# Fitting a minibinder to a DUF86 domain-containing protein

The site on this target, a DUF86 domain-containing protein from the TACK group, mixes greasy side chains with charged and polar ones across helices and loops. A binder must shield the hydrophobic surface from water without stranding the polar groups beside it.

Target sequence: MKKYTFTGLLNTIIRFEEELSKLLSEKGFMELAEESVKRRERLREVSNVIIVEMTLEPIYTIDFWVELDKIRKYKDPIEIRKAINDVYREVVEAVEPVSMEFANQLKSFI

Starting minibinder, 64 residues: SEEEREIFRAAYRELKAIIDERGDNLTFDEVKEEAARISEKYGLTEQQRNFLSALGVFALVVRR

Folding the sequences together gives this model.
Amino acid sequence: MKKYTFTGLLNTIIRFEEELSKLLSEKGFMELAEESVKRRERLREVSNVIIVEMTLEPIYTIDFWVELDKIRKYKDPIEIRKAINDVYREVVEAVEPVSMEFANQLKSFI
Amino acid sequence: SEEEREIFRAAYRELKAIIDERGDNLTFDEVKEEAARISEKYGLTEQQRNFLSALGVFALVVRR
Repeated sequence: MKKYTFTGLLNTIIRFEEELSKLLSEKGFMELAEESVKRRERLREVSNVIIVEMTLEPIYTIDFWVELDKIRKYKDPIEIRKAINDVYREVVEAVEPVSMEFANQLKSFI
Repeated sequence: SEEEREIFRAAYRELKAIIDERGDNLTFDEVKEEAARISEKYGLTEQQRNFLSALGVFALVVRR
């Protein structure tokens, strides 16, 4: 479990998608890599517009680098897609008690 | 408090409805302006206004 602020979580997910898209391209899974790039671009667009510091209850959820290491070991793109969806599902569940609105927006990536 | 959360939810529903109706015809600045107007209408704090604005921007980006 790691502790995040709203903007900290958003930026961490962006960094995760950056590394994930590189990993997927290296594995030759170009459709998954393109999906990852699109998620990153959407999140980065949000992050570029949001400059203000916000005080919310902290969000406690997964270590994204542990999840990336797990995905690195998978060979089957079906397993990788499931693992990516599971990452977002875990994050959504952790965000829901803090902000149902933020959680609902993150669900769009599943 | 639950009352504060209900007030924020009402404000968000109003902003989301505008985004859903106008969609691609909204700029980021227009969303922020609507968030500011709605925040004043509902008596939100500055922090709540900033969060509402951020959620509005996020909703617009996800829609595209």

Every structure and effect on binding described here comes from computation, not experiment. All edits are to the binder. Each candidate is built from and compared with the current lead, initially the starting design.

## 1. Gln47→His

Problem: Gln47, in binder helix 3, hydrogen-bonds to target Thr55. Would you keep the Gln47→His candidate or drop it?

Solution: Drop it; predicted binding suffers greatly. No reliable bound structure emerges. Histidine can form hydrogen bonds, but its ring may not reproduce the reach and geometry of glutamine's amide.

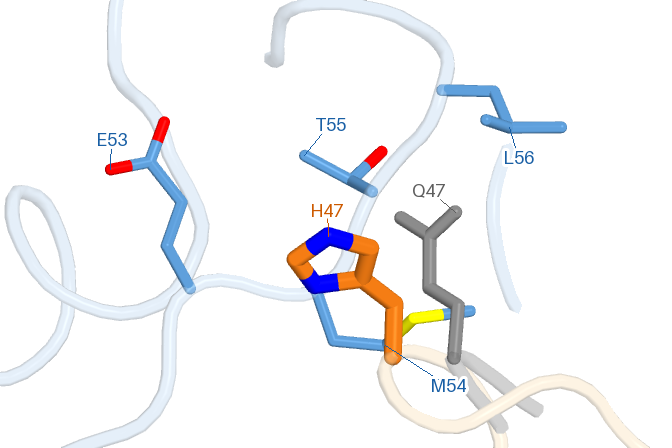
Gln47→His near target Glu53, Met54, Thr55 and Leu56, with the old side chain gray, the new one orange and target residues blue. Throughout, dashed lines are the polar contacts of just the one model drawn; only those that persist from model to model count as bonds in the text.

## 2. Phe51→Tyr

Problem: Phe51, in helix 3, rests against target Phe6, Met54, Leu56 and Ser99. Consider Phe51→Tyr. Does it raise, lower or preserve binding?

Solution: It lowers predicted binding sharply, leaving the binder's placement uncertain. The added hydroxyl probably costs too much to bury, or finds no room, among these mostly nonpolar neighbours.

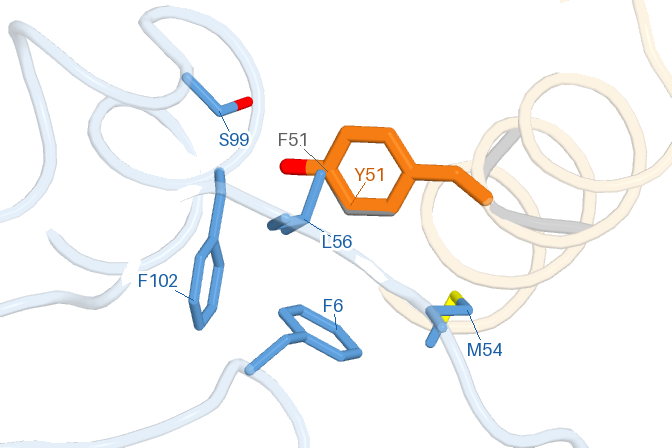
Phe51→Tyr, overlaid on the earlier pose, with target Phe6, Met54, Leu56 and Ser99.

## 3. Val62→Thr

Problem: Val62, late in helix 3, makes a backbone hydrogen bond to target Arg42. Can you tell whether binding gets worse or better with Val62→Thr?

Solution: Much worse, the prediction says, with no dependable docking. Threonine is more polar but offers the same backbone, so the original bond does not explain the loss.

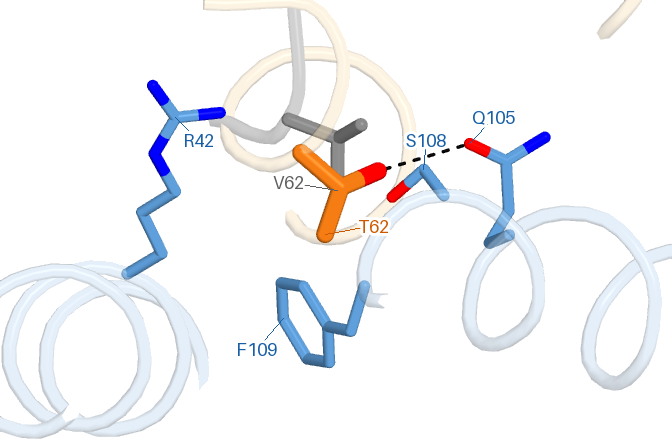
Val62→Thr beside target Arg42, Gln105, Ser108 and Phe109.

## 4. Gln47→Lys, Phe51→Leu, Phe58→Leu

Problem: Along helix 3, Gln47 bonds to target Thr55, Phe51 meets the patch around target Phe6, and Phe58 nestles among target Leu43, Val46, Phe102, Gln105, Leu106 and Phe109. Classify Gln47→Lys with Phe51→Leu and Phe58→Leu as affinity-enhancing, affinity-reducing or neutral.

Solution: Strongly affinity-reducing, as computed, and the new contacts cannot be trusted. Two leucines may underfill the space of two rings, but the lysine could also contribute.

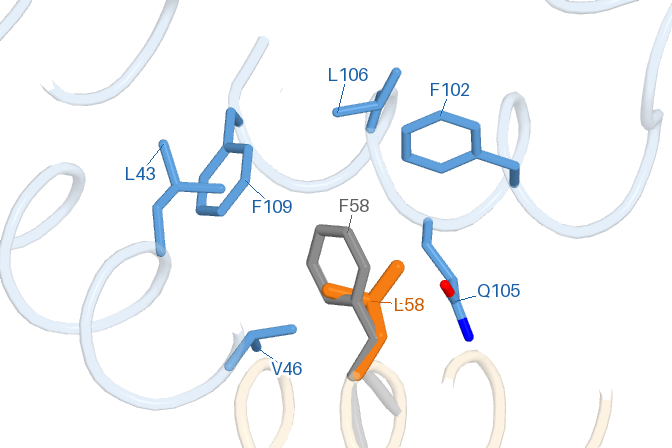
Phe58→Leu, overlaid on the earlier pose, with target Val46, Phe102, Leu106 and Phe109.

## 5. Phe8→Trp

Problem: Phe8, in helix 1, leans on target Glu101. Would you keep the Phe8→Trp candidate or drop it?

Solution: Drop it; modelled binding suffers, though less severely than with the preceding candidates. The bound arrangement is uncertain. Perhaps the larger indole fits poorly beside the glutamate.

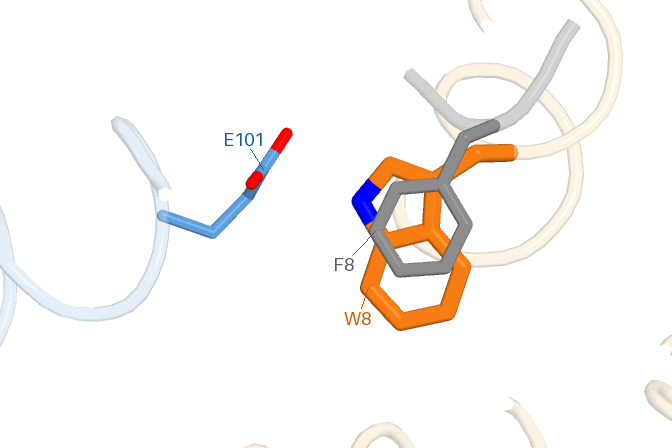
Phe8→Trp beside target Glu101.

## 6. Lys32→Met

Problem: Lys32, in helix 2, only grazes target Val49. Consider Lys32→Met. Does it raise, lower or preserve binding?

Solution: It greatly lowers expected binding, and no credible complex results. The edit removes a positive charge, but so marginal a contact does not account for the effect.

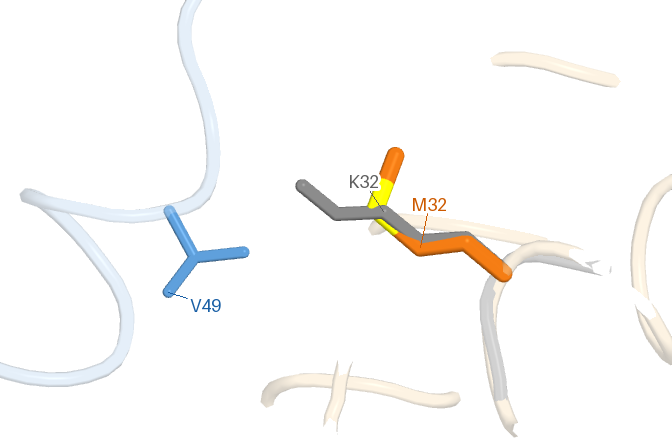
Lys32→Met, overlaid on the earlier pose, with target Val49.

## 7. Phe28→Lys, Asn50→Phe, Ala54→Gly

Problem: Phe28, in helix 2, lies against target Glu45 and Val49. In helix 3, Asn50 touches target Val52, while Ala54 meets target Phe6, Ile50 and Met54. Does binding get worse or better with Phe28→Lys, Asn50→Phe and Ala54→Gly together?

Solution: Far better, by prediction. This candidate becomes the current lead, and all three edits carry forward.

Lys28 lies along target Glu45 and forms a salt bridge with it. Phe50 covers target Ile51 and Val52, while Gly54 just skims target Val46, Val49 and Ile50. Elsewhere, binder Phe51 gains contact with target Ile50 and binder Val57 with target Glu45, while binder Val61 loses its packing against target Glu45 and Val46.

Plausibly, lysine complements the acid, phenylalanine buries a greasy stretch of loop, and glycine lets the helix settle closer. No edit is tested alone, so none can claim the gain.

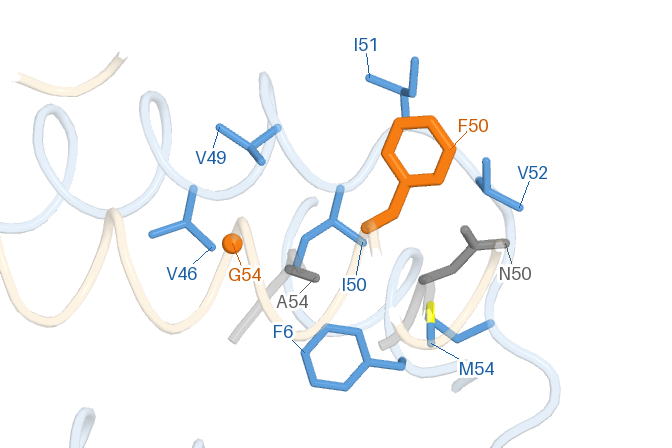
Asn50→Phe and Ala54→Gly with target Phe6, Val46, Val49, Ile50, Ile51, Val52 and Met54.

## 8. Val62→Leu

Problem: In the current lead, Val62 of helix 3 lightly brushes target Arg42, Gln105, Ser108 and Phe109. Classify Val62→Leu as affinity-enhancing, affinity-reducing or neutral.

Solution: Strongly affinity-reducing in the prediction, without a trustworthy pose. Since threonine also fares badly, the position may need both small size and nonpolar character, although these faint contacts offer little explanation.

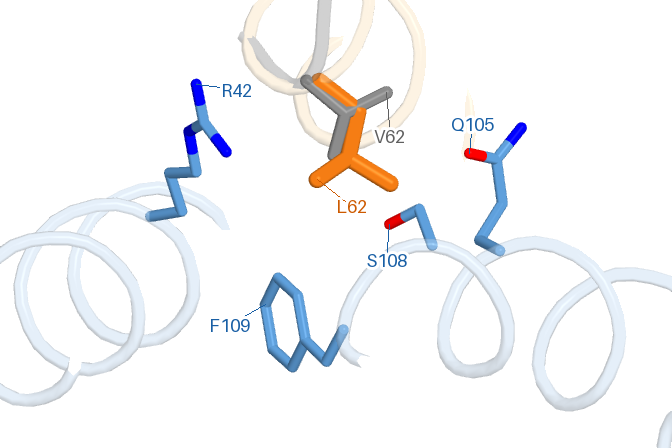
Val62→Leu, overlaid on the earlier pose, with target Arg42, Gln105, Ser108 and Phe109.

## 9. Val57→Gly, Phe58→Val, Arg64→Thr

Problem: In helix 3, Val57 contacts target Glu45 and Val49, and Phe58 fills the pocket around target Val46 and Phe102. The binder's terminal Arg64 scarcely reaches target Lys38 and Arg42. Would you keep or drop a candidate with Val57→Gly, Phe58→Val and Arg64→Thr?

Solution: Drop it; computed binding suffers badly, and the binder cannot be placed reliably. Shrinking two adjacent side chains probably strips away hydrophobic packing, though the three effects cannot be separated.

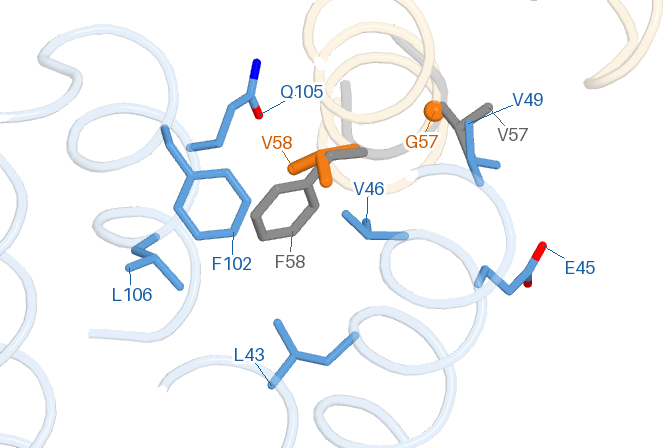
Phe58→Val and Val57→Gly, overlaid on the earlier pose, with target Glu45, Val46, Val49 and Phe102.

## 10. Phe58→Glu

Problem: Phe58 projects from helix 3 among target Leu43, Val46, Phe102, Gln105, Leu106 and Phe109. Consider Phe58→Glu. Does it raise, lower or preserve binding?

Solution: It lowers predicted binding steeply, with no convincing bound structure. The likely cost is twofold: the ring's packing disappears, and a carboxylate must shed water to enter a largely oily pocket.

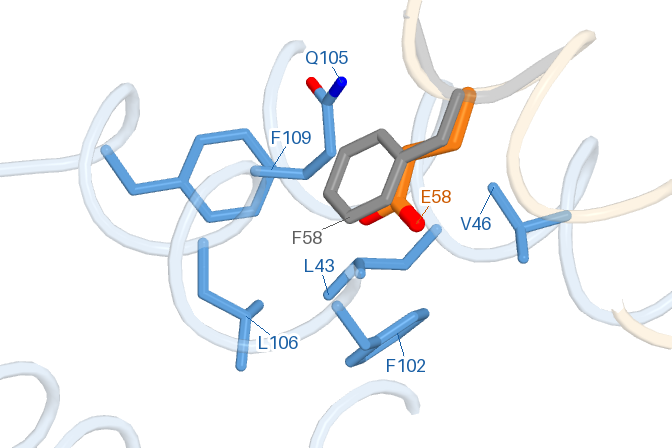
Phe58→Glu, overlaid on the earlier pose, with target Leu43, Val46, Phe102 and Phe109.

## 11. Tyr12→Trp, Lys28→Tyr, Gln47→Asn

Problem: Tyr12 (helix 1) touches target Glu101 and hydrogen-bonds to target Gln105. Lys28 (helix 2) pairs with target Glu45. Gln47 (helix 3) now lies against target Val52 and Met54, hydrogen-bonding to the target's Thr55 and Glu53 backbone. Can you tell whether Tyr12→Trp, Lys28→Tyr and Gln47→Asn together make binding worse or better?

Solution: Much worse, as modelled, and the new contacts are uncertain. Tyrosine cannot keep the salt bridge, and asparagine may fall short of the target loop, but no single edit can be blamed.

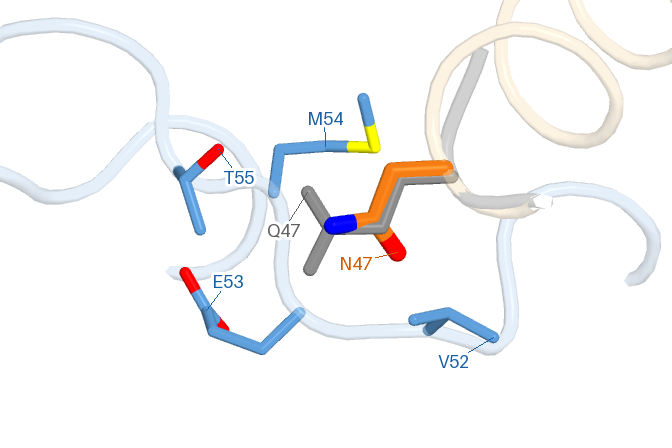
Gln47→Asn, overlaid on the earlier pose, with target Val52, Glu53, Met54 and Thr55.

## 12. Phe8→Tyr, Phe51→Met, Gly54→Leu

Problem: Phe8, in helix 1, contacts target Glu101. In helix 3, Phe51 sits among target Phe6, Ile50, Met54, Ser99 and Phe102, and Gly54 skims target Val46, Val49 and Ile50. Classify Phe8→Tyr with Phe51→Met and Gly54→Leu as affinity-enhancing, affinity-reducing or neutral.

Solution: Predicted to be strongly affinity-reducing, with no dependable docking. Leucine may wedge the surfaces apart where glycine lets them approach, though either other edit could matter as much.

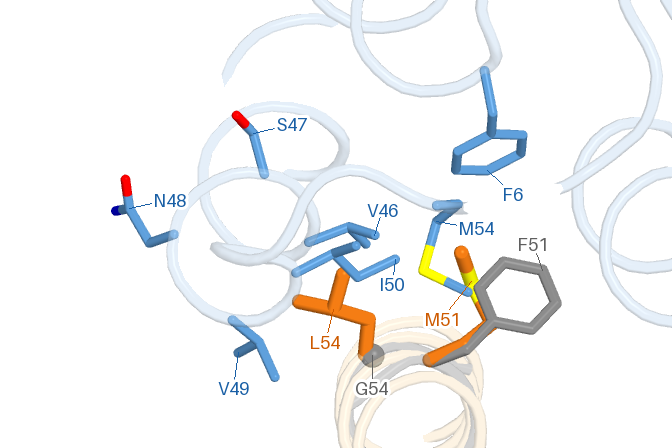
Phe51→Met and Gly54→Leu, overlaid on the earlier pose, with target Phe6, Val46, Val49, Ile50 and Met54.

## 13. Ser53→Ala

Problem: Ser53, in helix 3, makes glancing contact with target Val49. Would you keep the Ser53→Ala candidate or drop it?

Solution: Keep it; predicted binding improves, and this becomes the current lead. Ala53 still only grazes target Val49, and binder Phe58 loses its packing against target Leu43, so contacts do not explain the gain. Alanine favors helices more than serine does and may steady this one.

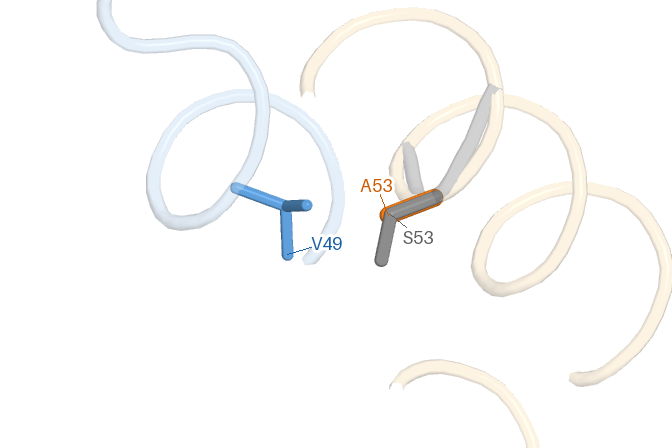
Ser53→Ala beside target Val49.

## 14. Tyr12→Phe

Problem: Tyr12, in helix 1, rests on target Glu101 and hydrogen-bonds to target Gln105. Consider Tyr12→Phe. Does it raise, lower or preserve binding?

Solution: It roughly preserves computed binding, and the current lead keeps tyrosine. Phe12 retains the contact with target Glu101 but loses the hydrogen bond. That bond apparently adds little, perhaps because water can replace it.

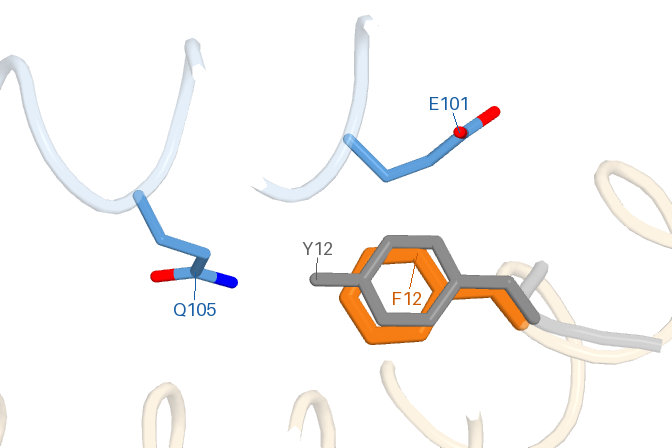
Tyr12→Phe beside target Glu101 and Gln105.

## 15. Glu6→Arg

Problem: Glu6, in binder helix 1, has no persistent contact with the target. Can you tell whether binding gets worse or better with Glu6→Arg?

Solution: Most likely neither; the prediction is about the same, and the current lead stands. Arg6 also finds no lasting partner on the target, which probably explains why reversing the charge is tolerated.

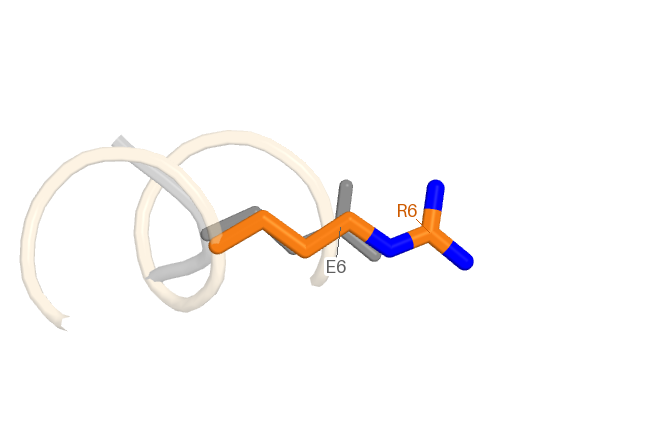
Glu6→Arg, with no target residue close enough to draw.

## 16. Phe58→Met

Problem: Phe58, in helix 3, now contacts target Val46, Phe102, Gln105, Leu106 and Phe109. Classify Phe58→Met as affinity-enhancing, affinity-reducing or neutral.

Solution: Strongly affinity-reducing, as modelled. Met58 keeps these partners except target Leu106. Hydrophobicity alone seems insufficient: the pocket probably prefers a broad, rigid ring beside its own phenylalanines. That also fits the candidates carrying leucine, valine or glutamate here.

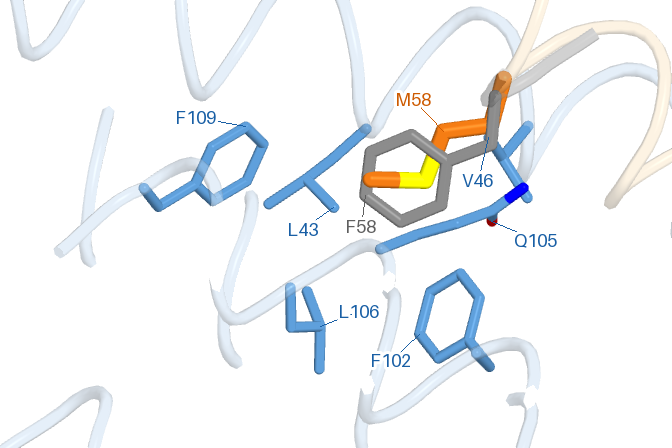
Phe58→Met among target Leu43, Val46, Phe102, Gln105, Leu106 and Phe109.

## 17. Gln47→Asp, Phe51→Val, Leu55→Tyr

Problem: In helix 3, Gln47 now lies against target Val52 and Glu53, Phe51 occupies the pocket around target Phe6 and Ile50, and Leu55 meets target Glu101 and Phe102. Would you keep or drop a candidate with Gln47→Asp, Phe51→Val and Leu55→Tyr?

Solution: Drop it; expected binding suffers heavily, and no reliable complex emerges. Aspartate might repel target Glu53, valine might leave a cavity, and tyrosine might crowd its neighbours. This candidate cannot distinguish among those causes.

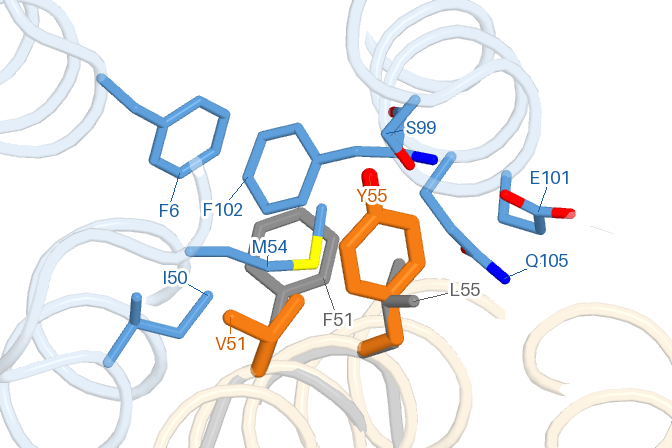
Phe51→Val and Leu55→Tyr, overlaid on the earlier pose, with target Phe6, Ile50, Glu101 and Phe102.

## 18. Phe51→Met

Problem: Phe51, in helix 3, is surrounded by target Phe6, Ile50, Met54, Ser99 and Phe102. Consider Phe51→Met alone. Does it raise, lower or preserve binding?

Solution: It greatly lowers predicted binding and leaves the pose in doubt. Together with the tyrosine result, this suggests a pocket suited to a flat, wholly nonpolar ring. The combinations containing leucine or valine here are consistent with that reading.

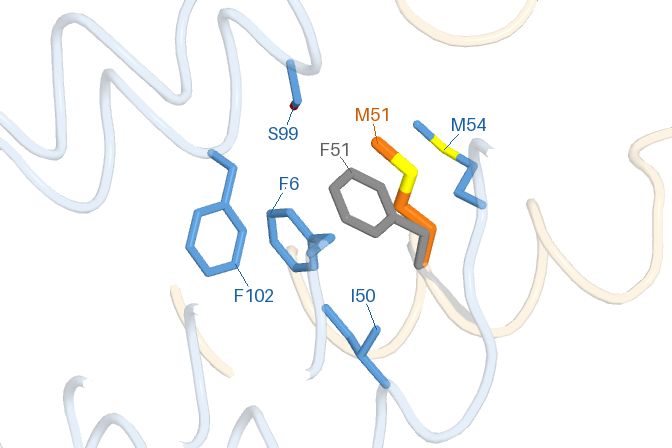
Phe51→Met, overlaid on the earlier pose, with target Phe6, Ile50, Met54 and Phe102.

## 19. Leu55→Phe

Problem: Leu55, in helix 3, presses against target Glu101 and Phe102. Can you tell whether binding gets worse or better with Leu55→Phe?

Solution: Far worse, by prediction, with no secure placement, so the current lead stands. An aromatic ring may be too bulky here, which would also fit the candidate carrying tyrosine at this position.

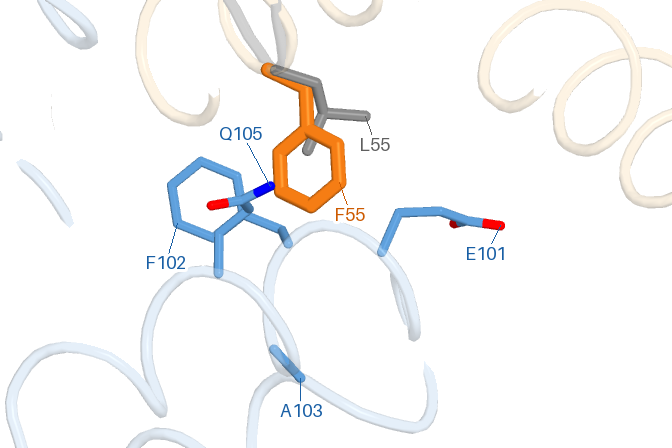
Leu55→Phe, overlaid on the earlier pose, with target Glu101, Phe102, Ala103 and Gln105.

## What this target wants from a binder

The best design is candidate 13, which carries Phe28→Lys, Asn50→Phe, Ser53→Ala and Ala54→Gly. Its predicted binding is far better than the starting design's, and its interface is modelled with confidence.

Final sequence: SEEEREIFRAAYRELKAIIDERGDNLTKDEVKEEAARISEKYGLTEQQRFFLAGLGVFALVVRR

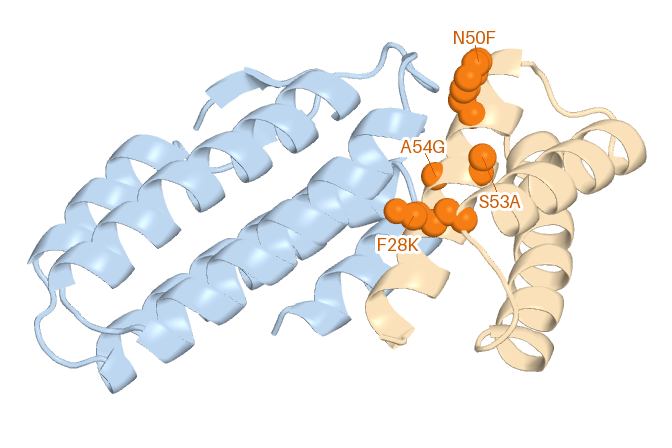
The whole final complex, with the target pale blue, the binder pale orange and side chains that differ from the start as orange spheres.

The predictions favor an interface carried by binder helix 3 and anchored by two phenylalanines. Phe51 fills the pocket around target Phe6, Ile50 and Met54, and Phe58 fills the one around target Val46, Phe102 and Phe109. On the same helix, they favor glutamine at 47, leucine at 55 and valine at 62.

They also favor, as a set, Lys28 opposite target Glu45, Phe50 over target Ile51 and Val52, and tiny Gly54, with Ala53 adding a further gain. Other modelled contacts are never tested individually: binder Arg9 forms a salt bridge with target Glu101, and binder Gln48, Val57 and Val61 meet target Met54, Val49 and Arg42, respectively. The binder tolerates losing the hydroxyl at 12 or reversing the charge at 6.

The predictions argue against replacing either anchor, even with hydrophobic methionine, and against a hydroxyl at 51 or a negative charge at 58. They likewise disfavor larger side chains at 8, 55 and 62, histidine at 47 and, for reasons the contacts leave unclear, threonine at 62 and methionine in place of Lys32.